# A helical minibinder against the flagellar protein FliS

One lysine stood out on the helical face of FliS, a flagellar protein from Eubacteriales: the starting 63-residue binder met it with nonpolar packing, backbone hydrogen bonds and a salt bridge. All structures and binding effects described here were computed, and experiments might show otherwise.

Target sequence: MNKEAIQFFTARITQASRSELVVILYEMTLTSIEEAERSYMENDLNNFDKELKAAQRNVCELMSALDYRYKISYDLLSLYLYTNKNIITAIVRQNPITLQKAKAVLKKLLAGFEEVSKADTSGPMMRNAQQLYAGLTYSRGSLNETFIDSSNKSRGFIA

Starting binder: MSERVRRNIRALIEEIFADPDSVDEDSEAFRDFMEALAEFVLGPGEGDDPAERTRRLLEERAR

In silico complex, binder last:
């Protein structure tokens, strides 16, 4: 990871909420994988190895942050183990072919956490996760004024 | 969590394993997934400071 990327992530971590830290860690992981892929294309196998081991440590950090009181953590664990396997396979084989699988999973998870992070930073729409869509409903359906305004966030229509 | 929501999330996870790029982010299943993520991320959590651990990982990269 180059100095510009390190400075970028460092500044964001300083100001990050809990949800933003998860997003940042996904982005750091994807950045390391992409740098490894570039290093492979340049025949820099030492940096390929270094960047993938950094990505693997980041995935381990994501796994250690899981809280099994929440059922979704079991699903996340299975996705993280799959991601980790694909990264390790690339390290062992000295070949980036499985990294596409790892990146594709990480990008889909990042999309989910980015939406959660936006709701977190958009103010007190929810005091806890179970109230997120209830706050949107209060803004939209119950008052009509807000709903008629059509400034409806996608969470207001969570099925 | 309702049985339908659990079924939707399980199906979504299987879709991600099969082909993450084909997963529709506007689907009902993806919204159920995001709601479950919100419960996990925004709910009460204890333990080591994740900010400090993330900073350490990043500082190791700066060396």
């Amino acid at each position: 990871m180059n100095k510009e990327a390190i400075q970028f992530f460092t500044a964001r971590i300083t100001q990050a909420s809990r949800s933003e830290l998860v997003v940042i860690l996904y982005e750091m992981t994807l950045t390391s994988i992409e740098e490894a892929e570039r290093s492979y294309m340049e025949n820099d196998l030492n940096n390929f190895d270094k960047e993938l081991k950094a990505a693997q440590r980041n995935v381990c950090e994501l796994m250690s942050a899981l809280d099994y009181r929440y059922k979704i953590s079991y699903d996340l664990l299975s996705l993280y183990l799959y991601t980790n396997k694909n990264i390790i396979t690339a390290i062992v084989r000295q070949n980036p072919i499985t990294l596409q699988k790892a990146k594709a999973v990480l990008k889909k998870l990042l999309a989910g956490f980015e939406e959660v992070s936006k709701a977190d930073t958009s103010g007190p729409m929810m005091r806890n996760a179970q109230q997120l869509y209830a706050g949107l409903t209060y803004s939209r359906g119950s008052l009509n004024e807000t709903f008629i305004d059509s400034s409806n966030k996608s969470r207001g229509f969570i099925a | 969590m309702s049985e339908r929501v659990r079924r939707n999330i399980r199906a979504l996870i299987e879709e991600i394993f099969a082909d993450p790029d084909s997963v529709d982010e506007d689907s009902e299943a993806f919204r159920d997934f995001m709601e479950a993520l919100a419960e996990f991320v925004l709910g009460p959590g204890e333990g080591d400071d994740p900010a400090e651990r993330t900073r350490r990982l990043l500082e190791e990269r700066a060396r």

Each candidate was made by changing the best binder so far, called the template, and was compared with it.

1. Alanine 36, in the binder's second helix, was changed to phenylalanine. The alanine had packed against target Ile72. The variant's predicted binding fell far short of the template's. No reliable binding mode emerged, perhaps because a ring was too bulky for the space beside Ile72.

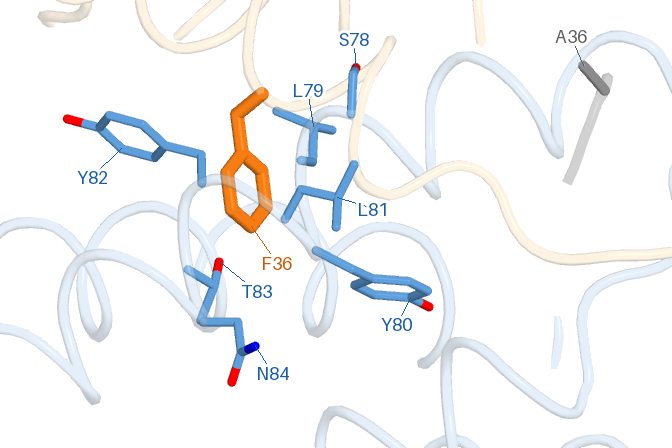
Alanine 36 to phenylalanine with target residues Ser78 to Asn84; in all close-ups the old side chain is gray, the new one orange and the target blue. Here and below, any dashes link polar atoms that lie close in one sampled model; the text goes by what most predictions agree on, which may be fewer bonds.

2. Leucine 57, which lay in the third helix against target Glu61, was changed to alanine. Predicted binding strength seemed higher than for the template, and this candidate replaced it. The alanine only grazed Glu61, and the binder shifted: its Glu46 paired with target Arg69, while its Arg53 lost a salt bridge to Glu61. Removing a greasy side chain from beside a carboxylate may have let the binder settle better.

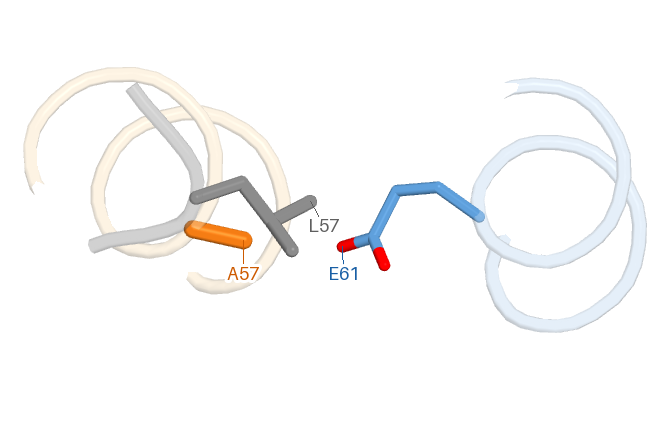
Leucine 57 to alanine, with target Glu61.

3. Isoleucine 9 was changed to arginine and proline 20 to tyrosine. The first-helix isoleucine had brushed target Ile72 and Asp75, and the loop proline had rested on target Ala104 and Val105. The pair was predicted to be highly unfavorable for binding. The binder found no dependable placement; either the added charge or the loss of a compact, rigid proline could have been responsible.

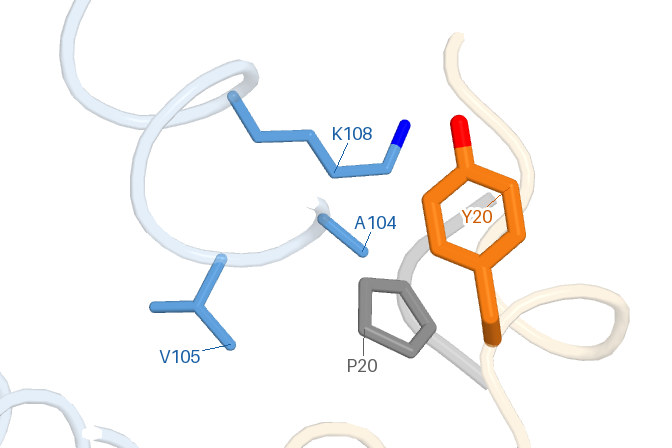
Proline 20 to tyrosine, with target Ala104, Val105 and Lys108.

4. Glutamate 39, in the second helix against target Tyr70, was changed to valine. The change was predicted to hurt binding badly. The complex could not be modelled with confidence. Valine, short and branched, may have failed to reach the ring, and it generally suits helices less well.

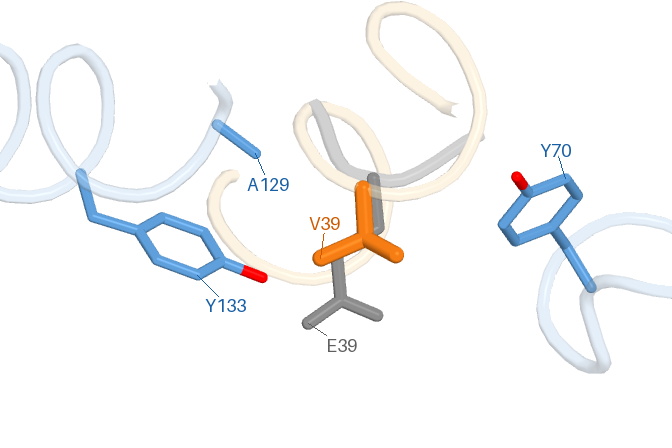
Glutamate 39 to valine, with target Tyr70, Ala129 and Tyr133.

5. Glutamate 35 was changed to arginine, and valine 41 and arginine 53 each to phenylalanine. Glu35 had no lasting partner. Val41 had packed on target Ser19 and Phe113, its backbone hydrogen-bonded to target Arg18, and Arg53 had bonded to the backbone of target Ser64. In prediction, the variant greatly underperformed the template. No convincing arrangement appeared. Crowding at position 41 was a plausible cause, but the three changes could not be separated.

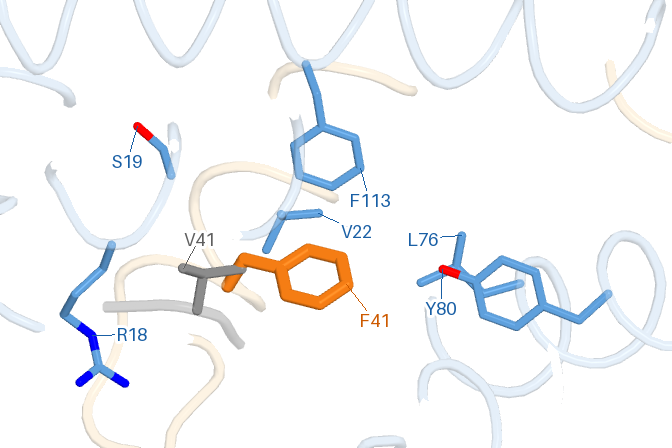
Valine 41 to phenylalanine, with target residues including Arg18, Ser19 and Phe113.

6. Aspartate 48, a residue of the binder's second loop without a steady target contact, was changed to tyrosine. Computed binding strength rose above the template's, and the tyrosine was carried forward. It packed against target Arg18 and Ala65, and the binder shifted, regaining the salt bridge from its Arg53 to target Glu61 but losing that from its Glu46 to target Arg69. The ring probably supplied a packing surface that the small, charged aspartate lacked.

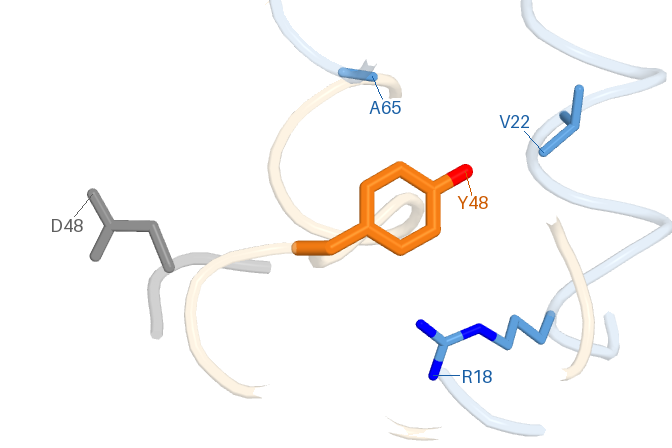
Aspartate 48 to tyrosine, with target Arg18, Val22 and Ala65.

7. Glycine 43, in the same loop, was changed to isoleucine. Its backbone had hydrogen-bonded to target Arg18. Isoleucine was predicted to be very unfavorable for binding. It packed on Arg18 without that bond, and the binder moved, losing contacts with target Lys108, Leu109 and Ala111 while making others. The turn may have needed a backbone shape that glycine adopts most easily.

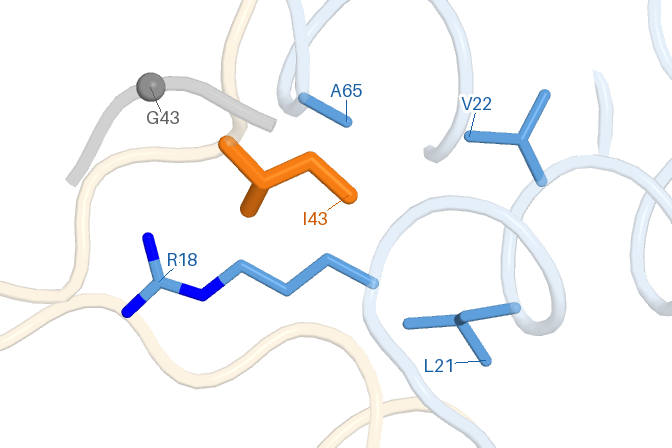
Glycine 43 to isoleucine, with target Arg18, Leu21, Val22 and Ala65.

8. Threonine 54, in the third helix, was changed to leucine. It had packed on target Ile13, Leu21 and Ile24 and hydrogen-bonded to the Leu21 backbone. The change hurt modelled binding severely. Leucine kept the packing and reached target Leu25, but the hydrogen bond went, as did two binder contacts with target Lys108. With the binder in this position, extra nonpolar surface apparently did not repay those losses.

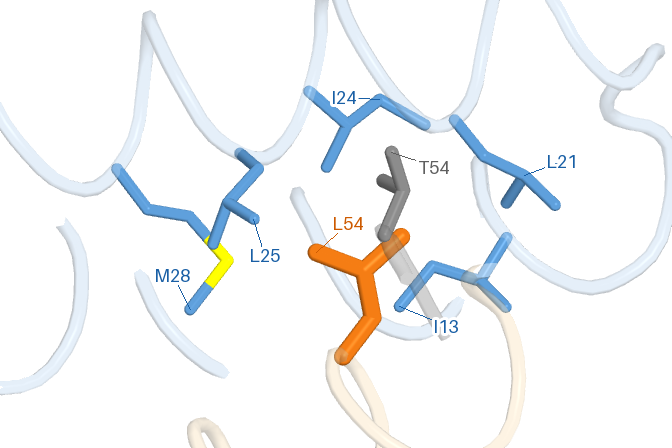
Threonine 54 to leucine, with target Ile13, Leu21, Ile24, Leu25 and Met28.

9. Alanine 38, in the second helix against target Val116, was changed to phenylalanine. The variant's expected binding trailed the template's by a wide margin. No trustworthy complex formed, suggesting that the helices approached too closely here for a larger side chain.

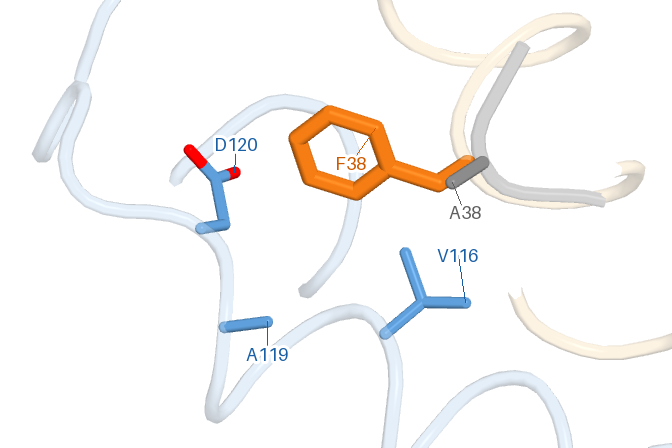
Alanine 38 to phenylalanine, with target Val116, Ala119 and Asp120.

10. Glycine 43, with its backbone bond to target Arg18, was changed to phenylalanine. Predicted binding strength seemed far lower than for the template. The new residue packed on target Arg18, Leu21 and Val22 and made a backbone hydrogen bond with target Ala65. As with isoleucine, however, the Arg18 bond disappeared and the binder shifted, again pointing to a need for glycine's flexibility.

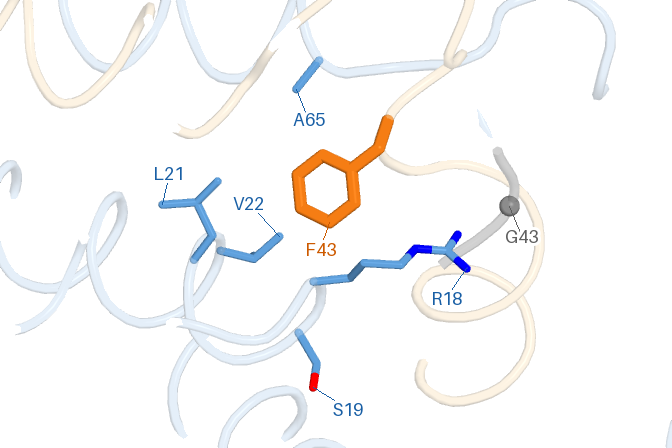
Glycine 43 to phenylalanine, with target residues including Arg18, Leu21, Val22 and Ala65.

11. Isoleucine 16, in the first helix, was changed to tryptophan, and alanine 36 to leucine. The former had touched target Leu79, Val105 and Lys108, the latter target Ile72. Together they were computed to be strongly unfavorable for binding. Both kept their partners and tryptophan added target Leu109, but binder Phe30, Leu37 and Glu39 each lost a contact. Added bulk at either site may have disturbed the neighboring packing.

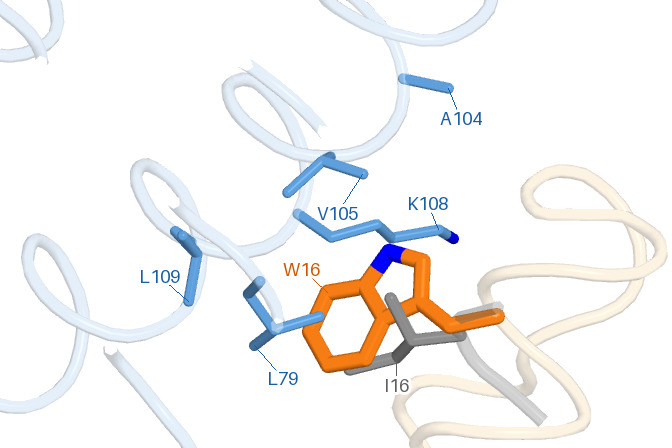
Isoleucine 16 to tryptophan, with target residues including Leu79, Val105, Lys108 and Leu109.

12. Alanine 38 was changed to valine and leucine 42 to tyrosine. Both second-helix residues had touched target Val116, and the leucine also target Asp120. The changes were predicted to hurt binding greatly. The binder's placement became uncertain, which fitted tight space at position 38, although the tyrosine could equally have been the cause.

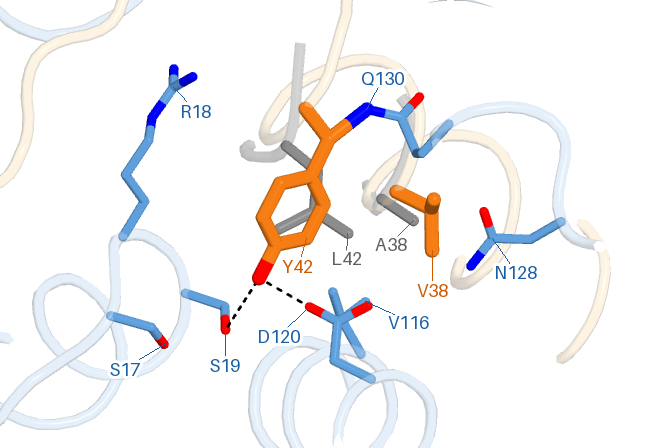
Leucine 42 to tyrosine and alanine 38 to valine, with target residues including Val116 and Asp120.

13. Phenylalanine 40, in the second helix, was changed to isoleucine. Its ring had spanned target Leu66, Asp67, Tyr70, Ile72 and Leu76. The variant's modelled binding lagged far behind the template's. Isoleucine touched only Tyr70 and Ile72, and the binder shifted. The lost packing may have gone uncompensated here, and branching close to the backbone may have strained the helix.

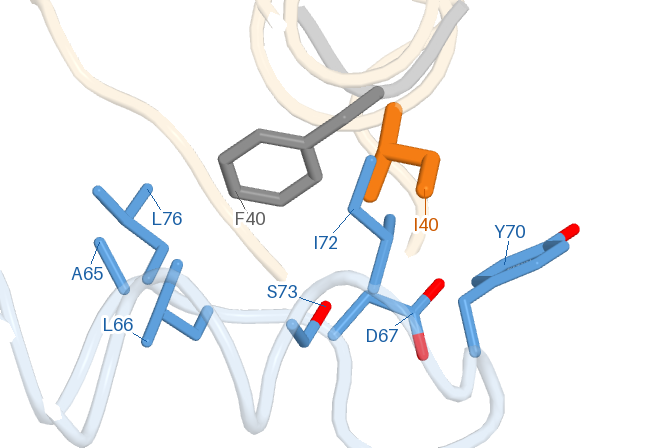
Phenylalanine 40 to isoleucine, with target residues including Leu66, Tyr70, Ile72 and Leu76.

14. Proline 20 was changed to leucine, arginine 53 to lysine and arginine 61 to glutamine. The proline had packed on target Ala104 and Val105. The third-helix arginines had formed salt bridges with target Glu61 and Glu51, respectively, among other contacts. Expected binding strength was far below the template's. No credible complex resulted. Both candidates lacking Pro20 had fared this way, as had both lacking Arg53, but neither residue was tested alone.

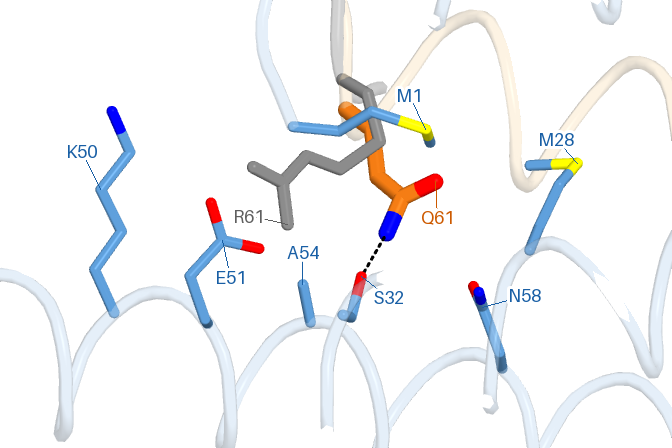
Arginine 61 to glutamine, with target residues including Met1, Glu51 and Ala54.

15. Isoleucine 9 was changed to valine and methionine 34 to arginine. The isoleucine had skimmed target Ile72 and Asp75, and the second-helix methionine had lain against target Glu115. The pair was predicted to be favorable for binding, and both entered the template. Each kept the same partners, while binder Pro50 gained packing on target Leu21. Arginine might have complemented the acidic Glu115, but no salt bridge appeared, and the contacts did not clearly explain the gain.

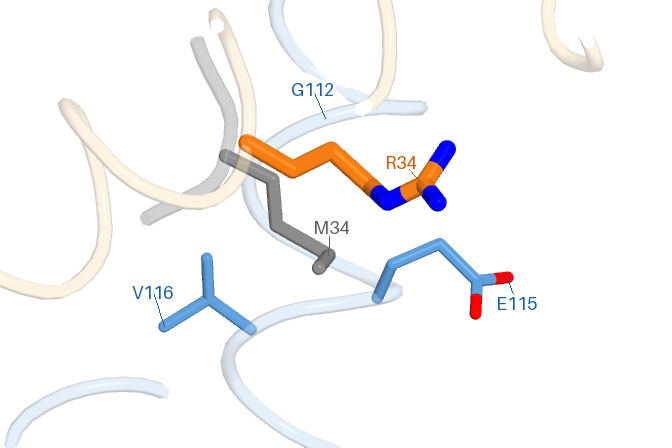
Methionine 34 to arginine, with target Gly112, Glu115 and Val116.

16. Phenylalanine 40 was changed to leucine, glutamate 46 to glycine and threonine 54 to leucine. Phe40 had covered the patch around target Tyr70, Glu46 in the loop had barely met target Asp67 and Arg69, and Thr54 had retained its packing and its bond to target Leu21. The changes were predicted to help binding, and all were kept. Leu40 touched only Tyr70 and Ile72, Gly46 made a backbone hydrogen bond to target Arg18, and Leu54 met target Ile13, Met28 and Phe147. The binder shifted, and its Tyr48 reached target Leu62 and Leu66. Leucine 54 had been predicted to do harm alone, and isoleucine 40 had fared poorly with the same partners as leucine 40, so the benefit probably depended on the combination. A more flexible loop may have let Tyr48 take over space vacated by the phenylalanine.

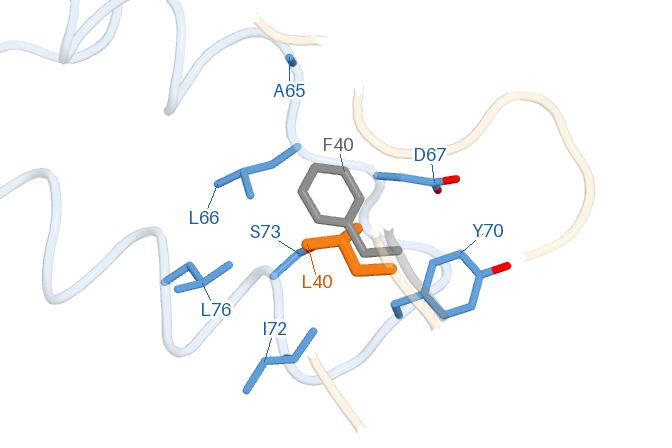
Phenylalanine 40 to leucine, with target residues including Leu66, Tyr70, Ile72 and Leu76.

That candidate was the best overall, with a confidently modelled interface and predicted binding far better than at the start. It carried Val9, Arg34, Leu40, Gly46, Tyr48, Leu54 and Ala57.

Final binder: MSERVRRNVRALIEEIFADPDSVDEDSEAFRDFREALAELVLGPGGGYDPAERLRRALEERAR

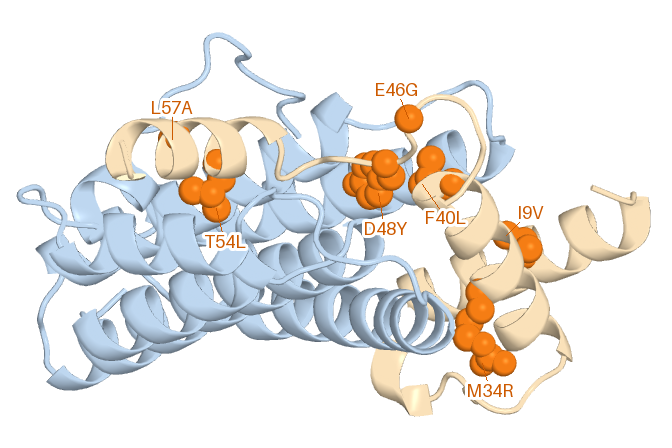
The final complex, with the target pale blue, the binder pale orange and side chains that differ from the start as orange spheres.

The predictions favored a close-fitting nonpolar core. Binder Ile13, Ile16, Phe17, Pro20, Phe30, Phe33, Leu37 and Val41 covered the target surface around Leu76, Leu79, Val105, Leu109 and Phe113, with small alanines at 36 and 38. Charges complemented the rim, binder Glu25 pairing with target Lys108 and binder Arg53 with target Glu61. In the second loop, the predictions favored glycine at 43 and a tyrosine at 48 that finally packed among target Val22, Leu62 and Leu66 and hydrogen-bonded to target Tyr80. Alanine was preferred to leucine at 57, while leucines at 40 and 54 were favored only together with glycine 46. The models argued against a side chain at 43, a ring at 36 or 38, valine at 39, isoleucine at 40, and added contacts that came at the cost of an existing fit.